Sequential mutation of a 75-residue minibinder against a collagen triple helix repeat protein from Bacillota

The target was a collagen triple helix repeat protein from Bacillota; the sequence used may be only one domain of it. All structures and outcomes below were computed, and none was measured in an assay.

Target sequence: MDLFPAVTDPTGAITQPGSQTIALQPGDYLVSYKVSATLSQPGYMQVTPSYGGAPHLEYGVYFATTATGSSAVGSAHFILPAPSATTFSLTYSGSVPAQNGEINLTFLRLRRPS

Starting binder sequence: QRSPEEALDEILEALEEVGRGRSRRSRVIVVGEELSAAEVRRYMALAEKVYAPDDPRVRREIRRAKREALRIVNQ

Predicted starting complex, target first:
């Protein structure tokens, strides 16, 4: 899913090198995301954050339905420790294509005491 | 460059648009300015309203993330 900047980071700690990826300088980050879509057919939607070279299913969003035309909504909120520079992405893996998909994704850099 | 207070105002404005359903595209909000504990609290209060108005599981997740964020900022 393509991400369009709504608030950008002039400090350079958080950048967007591609339409689907976020680059983080070392630090701790507060991450929030919400995903929404319409599933036109019975099936499921799974969105999985990937960072630190691995998927993080514990922060994923999963929605399943037996109905046609269901609205799927989910969110996750967590601390992302980045001990070294890392990239972040969200991967969709659903049984059917989602319609009207939207992601709202927020990264806030947290200050570390010295 | 912008101050941490200006960065917070931009975040809150963008998040309110999400809460009103005015966002029609996938969006990203990225803030690298170091915010105070009070500013983190303001963000998290709005995030709880926007992301989890009626979902106690998501509300617990947000409150846990808030506690950890404040611990980090205050150390």
């Amino acid at each position: 899913m393509d991400l369009f900047p709504a608030v950008t980071d002039p400090t350079g700690a958080i950048t967007q090198p591609g339409s689907q990826t976020i680059a983080l300088q070392p630090g701790d980050y507060l991450v929030s995301y919400k995903v929404s879509a319409t599933l036109s057919q019975p099936g499921y939607m799974q969105v999985t954050p990937s960072y630190g070279g691995a998927p993080h299913l514990e922060y994923g969003v999963y929605f399943a339905t037996t109905a046609t035309g269901s609205s799927a909504v989910g969110s996750a909120h967590f601390i992302l420790p980045a001990p070294s520079a890392t990239t972040f992405s969200l991967t969709y893996s659903g049984s059917v294509p989602a319609q009207n998909g939207e992601i709202n994704l927020t990264f806030l850099r947290l200050r570390r005491p010295s | 460059q912008r101050s941490p207070e200006e960065a917070l105002d931009e975040i809150l404005e963008a998040l309110e648009e999400v809460g009103r359903g005015r966002s029609r595209r996938s969006r990203v909000i990225v803030v690298g300015e170091e915010l105070s504990a009070a500013e983190v609290r303001r963000y998290m209060a709005l995030a709880e309203k926007v992301y989890a108005p009626d979902d106690p599981r998501v509300r617990r997740e947000i409150r846990r993330a808030k506690r950890e964020a404040l611990r980090i900022v205050n150390q």

The modelled site was a largely hydrophobic surface with charged residues around it. The binder's only strand (Arg27 to Glu33) ran between two target segments, Phe4 to Val7 and Ile103 to Arg109, and made backbone hydrogen bonds to both. Binder helix 1 lay near target Val7, Asn104 and Leu108, helix 2 near Leu30 and Lys34, and helix 3 near His77, Ile79 and Leu110. Each variant was built on the incumbent, the best-ranked design so far, and replaced it only when predicted to be better.

Variant 1 carried p.Glu33Lys/p.Val50Tyr/p.Ala69Leu and was a far poorer predicted binder, so the starting design remained the incumbent. In that design, Glu33 on the strand sat near target Asp9, a like charge, and touched Pro10 and Thr11. Val50 on helix 2 had no steady contact, and Ala69 on helix 3 packed against target Leu110. The model gave no reliable placement for the variant, so its contacts cannot explain the result or show which mutation was responsible.

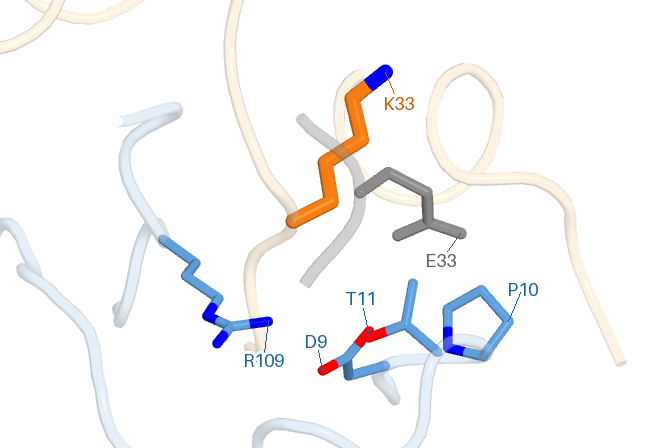
Close-up of p.Glu33Lys, with the old side chain in gray, the new one in orange and target residues Asp9, Pro10, Thr11 and Arg109 in blue. Each close-up shows one of several predicted models, with close polar atoms joined by dashes; the description keeps to bonds found in a majority of the models.

Variant 2, p.Ala69Asp, underperformed the incumbent in silico by a wide margin and was dropped. Ala69 had packed on target Leu110; Asp69 touched target Ile79 instead. Nearby, binder Ile72 lost its packing on Leu110, and Glu61 lost its hydrogen bond to the backbone of His77. A likely reason is that a charged side chain is poorly suited to this greasy patch.

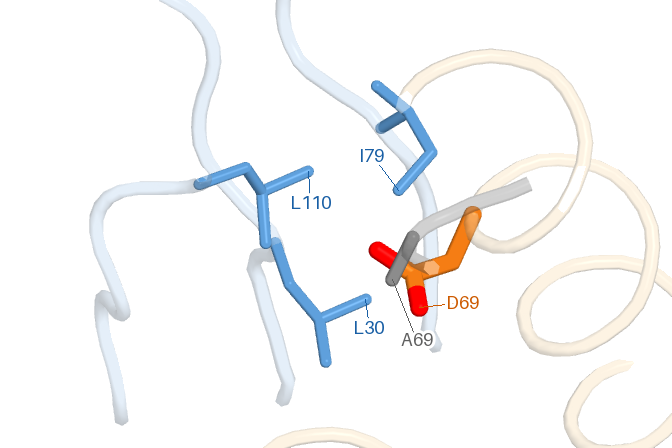
Close-up of p.Ala69Asp with target residues Leu30, Ile79 and Leu110.

Variant 3, p.Val58Ile, was predicted to be harmless, ranking level with the incumbent, which was kept. Residue 58, on helix 3, only grazed target Ser75 and His77 before and after. Binder Glu34 gained a salt bridge with target Arg112, yet the ranking did not move. The extra methylene group probably mattered little where contact was so slight.

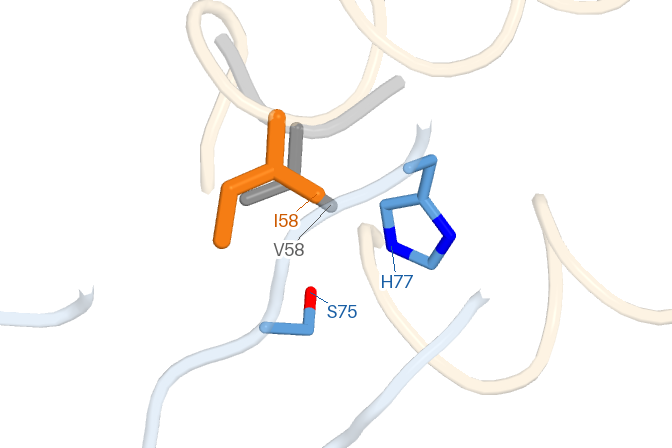
Close-up of p.Val58Ile with target residues Ser75 and His77.

Variant 4 combined p.Arg24Phe/p.Ser26Ala/p.Val30Ile, and its predicted effect was negative; the incumbent stayed. Phe24 made only marginal contact with target Glu102 and Ile103. Ala26 kept its backbone pairing with target Phe4 but lost the serine's hydrogen bond to the backbone of Ile103. Ile30 kept its backbone bond to target Val7 but no longer packed on Phe107. Any of these changes may have contributed, and the variant does not separate them.

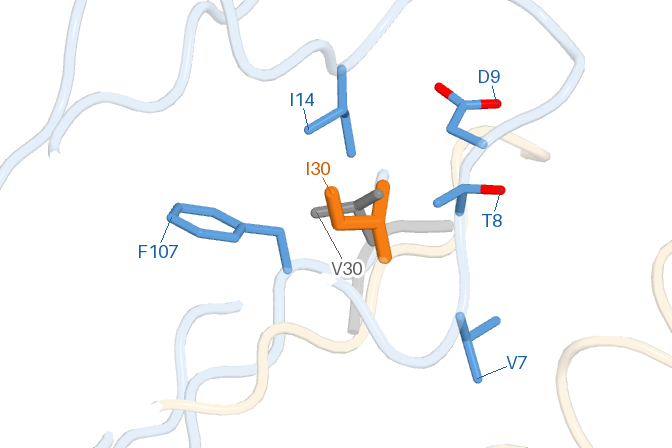
Close-up of p.Val30Ile with target residues Val7, Thr8, Asp9, Ile14 and Phe107.

Variant 5, p.Ala69Gln, was a far poorer predicted binder than the incumbent and was not carried forward. Gln69 still packed on target Leu110 and also reached Ile79, but its neighbours lost ground: Ile72 came away from Leu110, Ala65 from His77, and Glu61 lost its hydrogen bond to the His77 backbone. The larger side chain probably disturbed the packing around it.

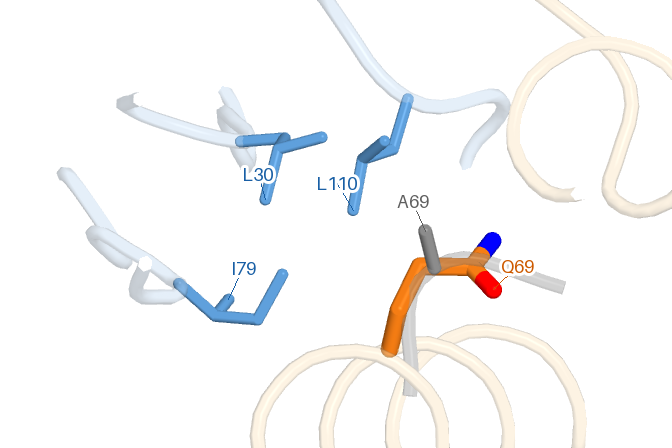
Close-up of p.Ala69Gln with target residues Leu30, Ile79 and Leu110.

Variant 6, p.Ser26Ala/p.Val30Leu/p.Glu61Ser, left the predicted ranking essentially unchanged, and the incumbent was retained. Leu30 packed on target Thr8, Ile14, Ile22 and Phe107, giving up Asp9. Ala26 lost the side-chain hydrogen bond to the Ile103 backbone, and Ser61 made only slight contact with His77 where Glu61 had hydrogen-bonded to its backbone. Gains and losses may have offset one another.

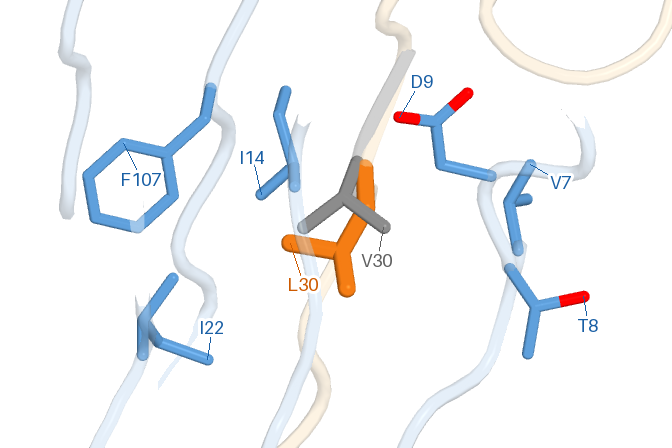
Close-up of p.Val30Leu with target residues Val7, Thr8, Asp9, Ile14, Ile22 and Phe107.

Variant 7, p.Ile29Leu/p.Val30Leu/p.Glu61Gln, was a better predicted binder and became the new incumbent. Leu29 kept its predecessor's packing on target Val7 and Thr106 and its backbone bonds to Leu105 and Phe107. Leu30 packed on Thr8, Ile14 and Phe107 but not Asp9. Gln61 kept the hydrogen bond to the His77 backbone and added packing on Ala76 and His77. The uncharged, still polar glutamine may suit that spot, but the gain belongs to the three mutations together.

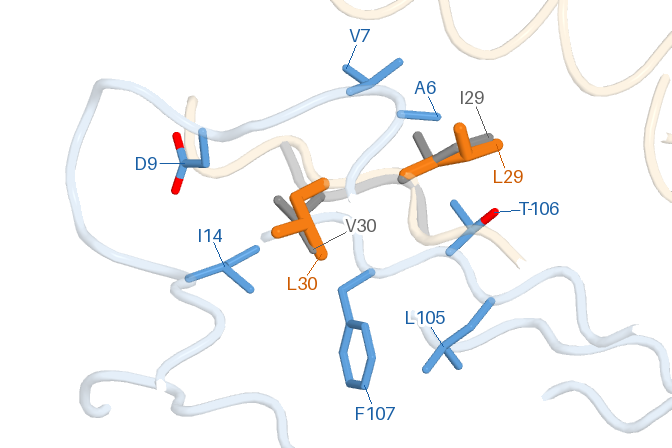
Close-up of p.Val30Leu and p.Ile29Leu with target residues Ala6, Val7, Asp9, Ile14, Leu105, Thr106 and Phe107.

Variant 8, p.Gln61Ser, matched the incumbent in silico and did not replace it. Ser61 gave up the glutamine's packing on target Ala76 and His77 but still hydrogen-bonded to the His77 backbone. That surviving polar contact may be why the shorter side chain was tolerated.

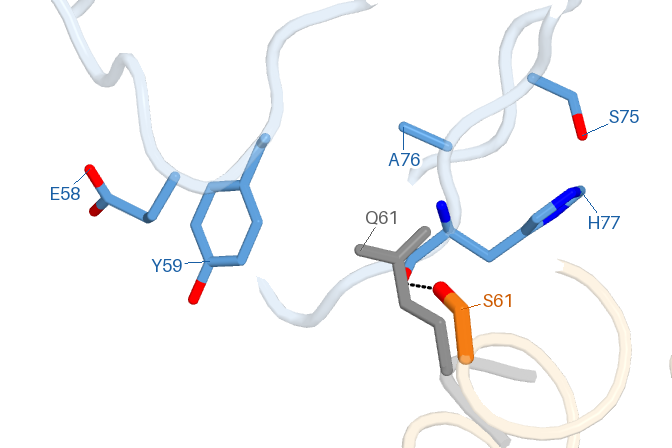
Close-up of p.Gln61Ser with target residues Glu58, Tyr59, Ser75, Ala76 and His77.

Variant 9, p.Val18Glu, outperformed the incumbent in silico and took its place. Val18, on helix 1, had packed on target Lys34 and Asn104. Glu18 formed a salt bridge with Lys34 and a hydrogen bond with Asn104 while still packing on the latter. With no other mutation present, the predicted gain can be assigned to this one, and the pairing of opposite charges is its likely source.

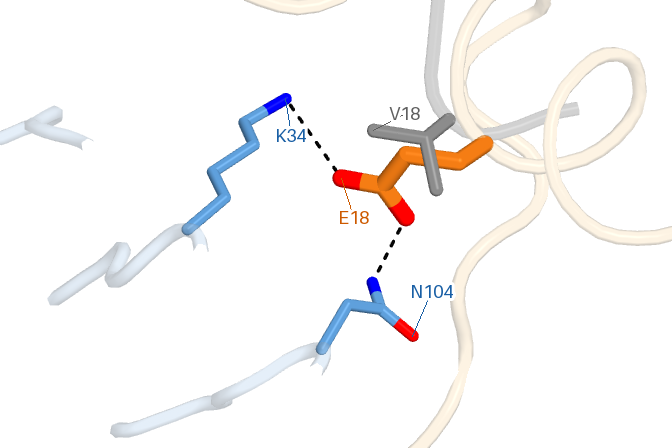
Close-up of p.Val18Glu with target residues Lys34 and Asn104.

Variant 10, p.Arg27Leu, was predicted to be harmful, so the incumbent stood. Strand residue 27 kept its backbone bonds to target Ile103 and Leu105 and its packing on Ala6. What disappeared was the arginine side chain's hydrogen bond to target Asn104; Leu27 packed on that residue instead, and Glu18 no longer did. A nonpolar side chain was probably a poor exchange beside the polar asparagine.

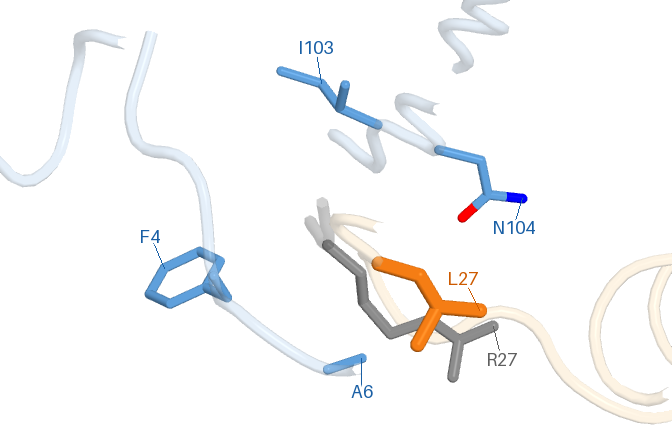
Close-up of p.Arg27Leu with target residues Phe4, Ala6, Ile103 and Asn104.

Variant 11 returned to p.Val58Ile, now on the improved background, and again the predicted effect was neutral; the incumbent was unchanged. Residue 58 still only brushed target Ser75 and His77. The repeat supports the view that valine and isoleucine are interchangeable at this lightly used position.

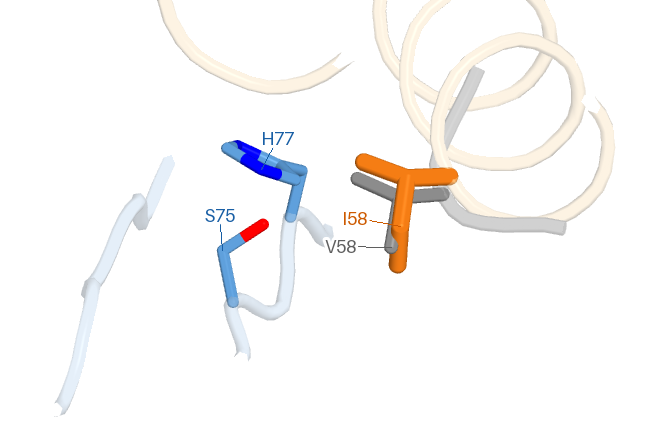
Close-up of p.Val58Ile with target residues Ser75 and His77.

Variant 12, p.Arg25Ile/p.Glu33Asp/p.Ala69Lys, caused the modelled interface to deteriorate badly and was rejected. Ile25 had little contact with target Phe4, on which Arg25 had packed. Asp33 remained near the like-charged Asp9 and lost its packing on Thr11. Lys69 still touched Leu110, but Ile72 did not, and Gln61 and Ala65 lost their packing on His77. Bulk at position 69 is a plausible cause, though the other two mutations cannot be excluded.

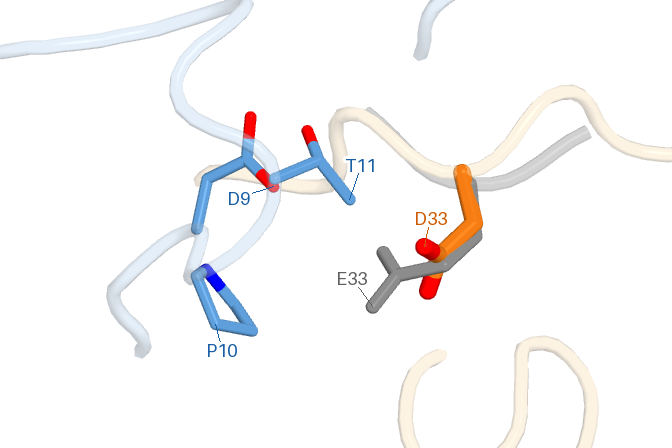
Close-up of p.Glu33Asp with target residues Asp9, Pro10 and Thr11.

Variant 13, p.Glu18Asn/p.Arg25Trp/p.Gln61Asn, was a poorer predicted binder, and the incumbent held. Asn18 kept its contacts with target Asn104 but, being uncharged, lost the salt bridge with Lys34. Trp25 left Phe4 for faint contact with Glu102 and Ile103. Asn61 kept its hydrogen bond to the His77 backbone but not its packing on Ala76. The lost charge pair probably contributed, but its share is unknown.

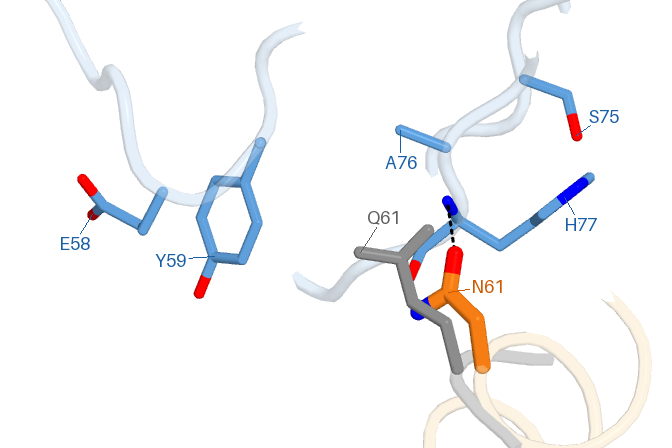
Close-up of p.Gln61Asn with target residues Glu58, Tyr59, Ser75, Ala76 and His77.

Variant 14, p.Ala14Arg/p.Val31Ala/p.Glu39Leu, was predicted to be helpful and became the incumbent. Arg14, on helix 1, lightly touched target Ala6 and Val7, which Ala14 had not. Ala31 lost the valine's packing on Leu108 but kept both backbone bonds, to Phe107 and Arg109. Residue 39, on helix 2, had no steady target contact either way. Binder Arg2 also gained a salt bridge with target Asp9. The contacts do not show which mutation brought the improvement.

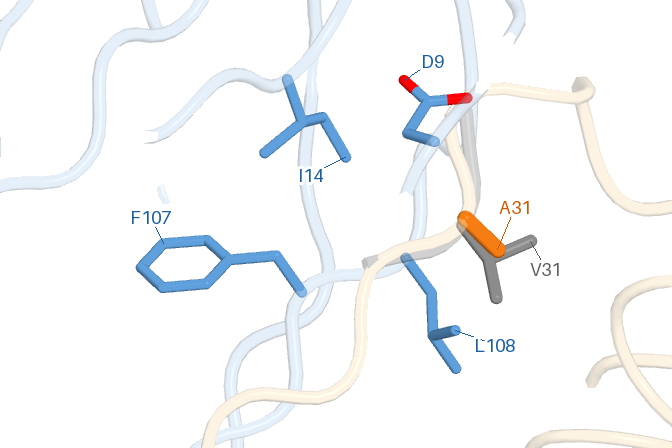
Close-up of p.Val31Ala with target residues Asp9, Ile14, Phe107 and Leu108.

Variant 15, p.Arg14Leu/p.Leu35Tyr/p.Ile62Gln, underperformed the incumbent in silico and was discarded. Leu14 touched target Ala6 and Val7 as lightly as Arg14 had. Tyr35 kept its packing on Leu108 and gained a backbone bond to Arg111, while Gln62 added a hydrogen bond to His77. Elsewhere, binder Ile11 lost its packing on Leu108. The new contacts give no clear reason for the poorer ranking.

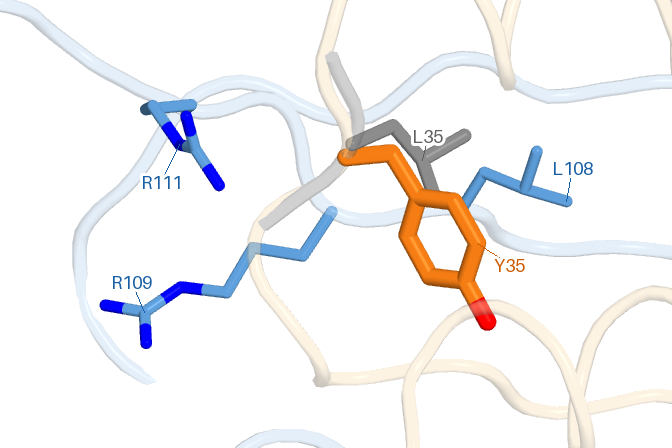
Close-up of p.Leu35Tyr with target residues Leu108, Arg109 and Arg111.

Variant 16, p.Arg14Gln, was predicted to be harmless, and the incumbent remained in place. Gln14 made the same faint contact with target Ala6 and Val7, although Glu18 lost its packing on Asn104. The positive charge at position 14 therefore seemed to matter little.

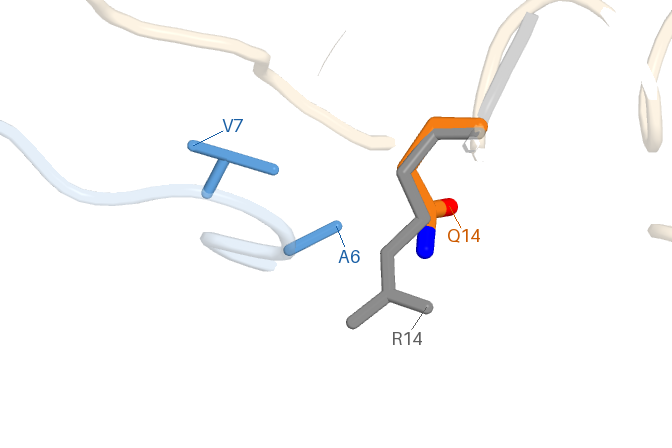
Close-up of p.Arg14Gln with target residues Ala6 and Val7.

Variant 17, p.Ala65Ile, performed on a par with the incumbent in silico and was not adopted. Ala65, on helix 3, packed on target His77; Ile65 kept that contact and added Phe78 and Ile79. Binder Glu34 lost its packing on Leu110. Why the added hydrophobic contact brought no predicted benefit is not clear from the model.

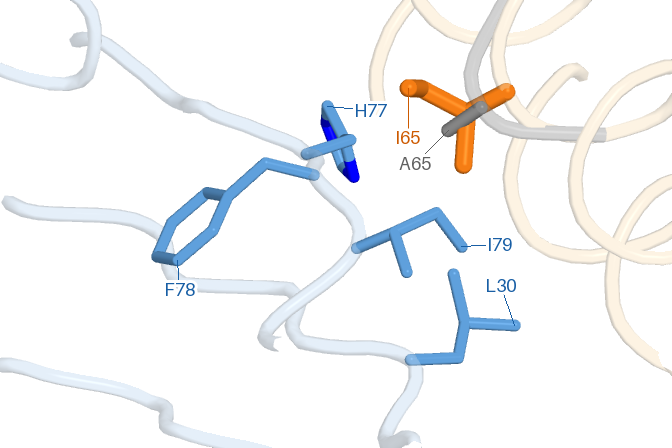
Close-up of p.Ala65Ile with target residues Leu30, His77, Phe78 and Ile79.

Variant 18, p.Ile11Trp, had a strongly negative predicted effect, and the incumbent was kept. Ile11, on helix 1, had packed on target Val7 and Leu108. Trp11 kept Val7 and gained Thr106 but lost Leu108, while Arg2 lost all its contacts, including the salt bridge with Asp9. Tryptophan was probably too large for this closely packed spot.

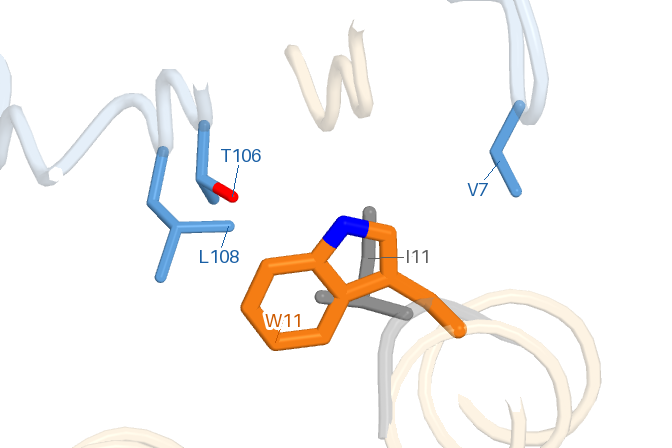
Close-up of p.Ile11Trp with target residues Val7, Thr106 and Leu108.

The overall best design was variant 14, which combined the mutations of variants 7, 9 and 14 and was a far better predicted binder than the starting design.

Final binder sequence: QRSPEEALDEILERLEEEGRGRSRRSRVLLAGEELSAALVRRYMALAEKVYAPDDPRVRRQIRRAKREALRIVNQ

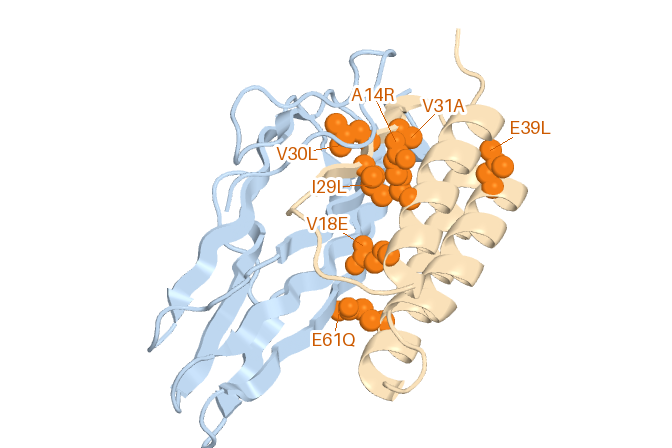
The whole final complex, with the target in pale blue, the binder in pale orange and the side chains that differ from the start shown as orange spheres.

What this target wants from a binder, as far as the predictions go, is a strand held between its Phe4 to Val7 and Ile103 to Arg109 segments, flanked by helices with well-sized side chains. On that strand, the predictions favored arginine over leucine at position 27, beside target Asn104. Leucines at 29 and 30 and alanine at 31 arrived in improved combinations, so their separate value is unproven. On helix 1, position 18 called for a negative charge facing target Lys34, the clearest single gain, and position 11 for isoleucine rather than bulky tryptophan. On helix 3, position 69 favored small alanine against target Leu110: aspartate and glutamine alone were strongly unfavorable, and leucine and lysine appeared only in combinations that fared equally badly. Positions 14, 58, 61 and 65 tolerated the single substitutions tried, so they look less decisive. The predictions advise against crowding positions 11 and 69, and against giving up polar or charged partners for Lys34 and Asn104. Whether the negative charge of Glu33 near target Asp9 should be changed remains open, because it was altered only alongside mutations at position 69.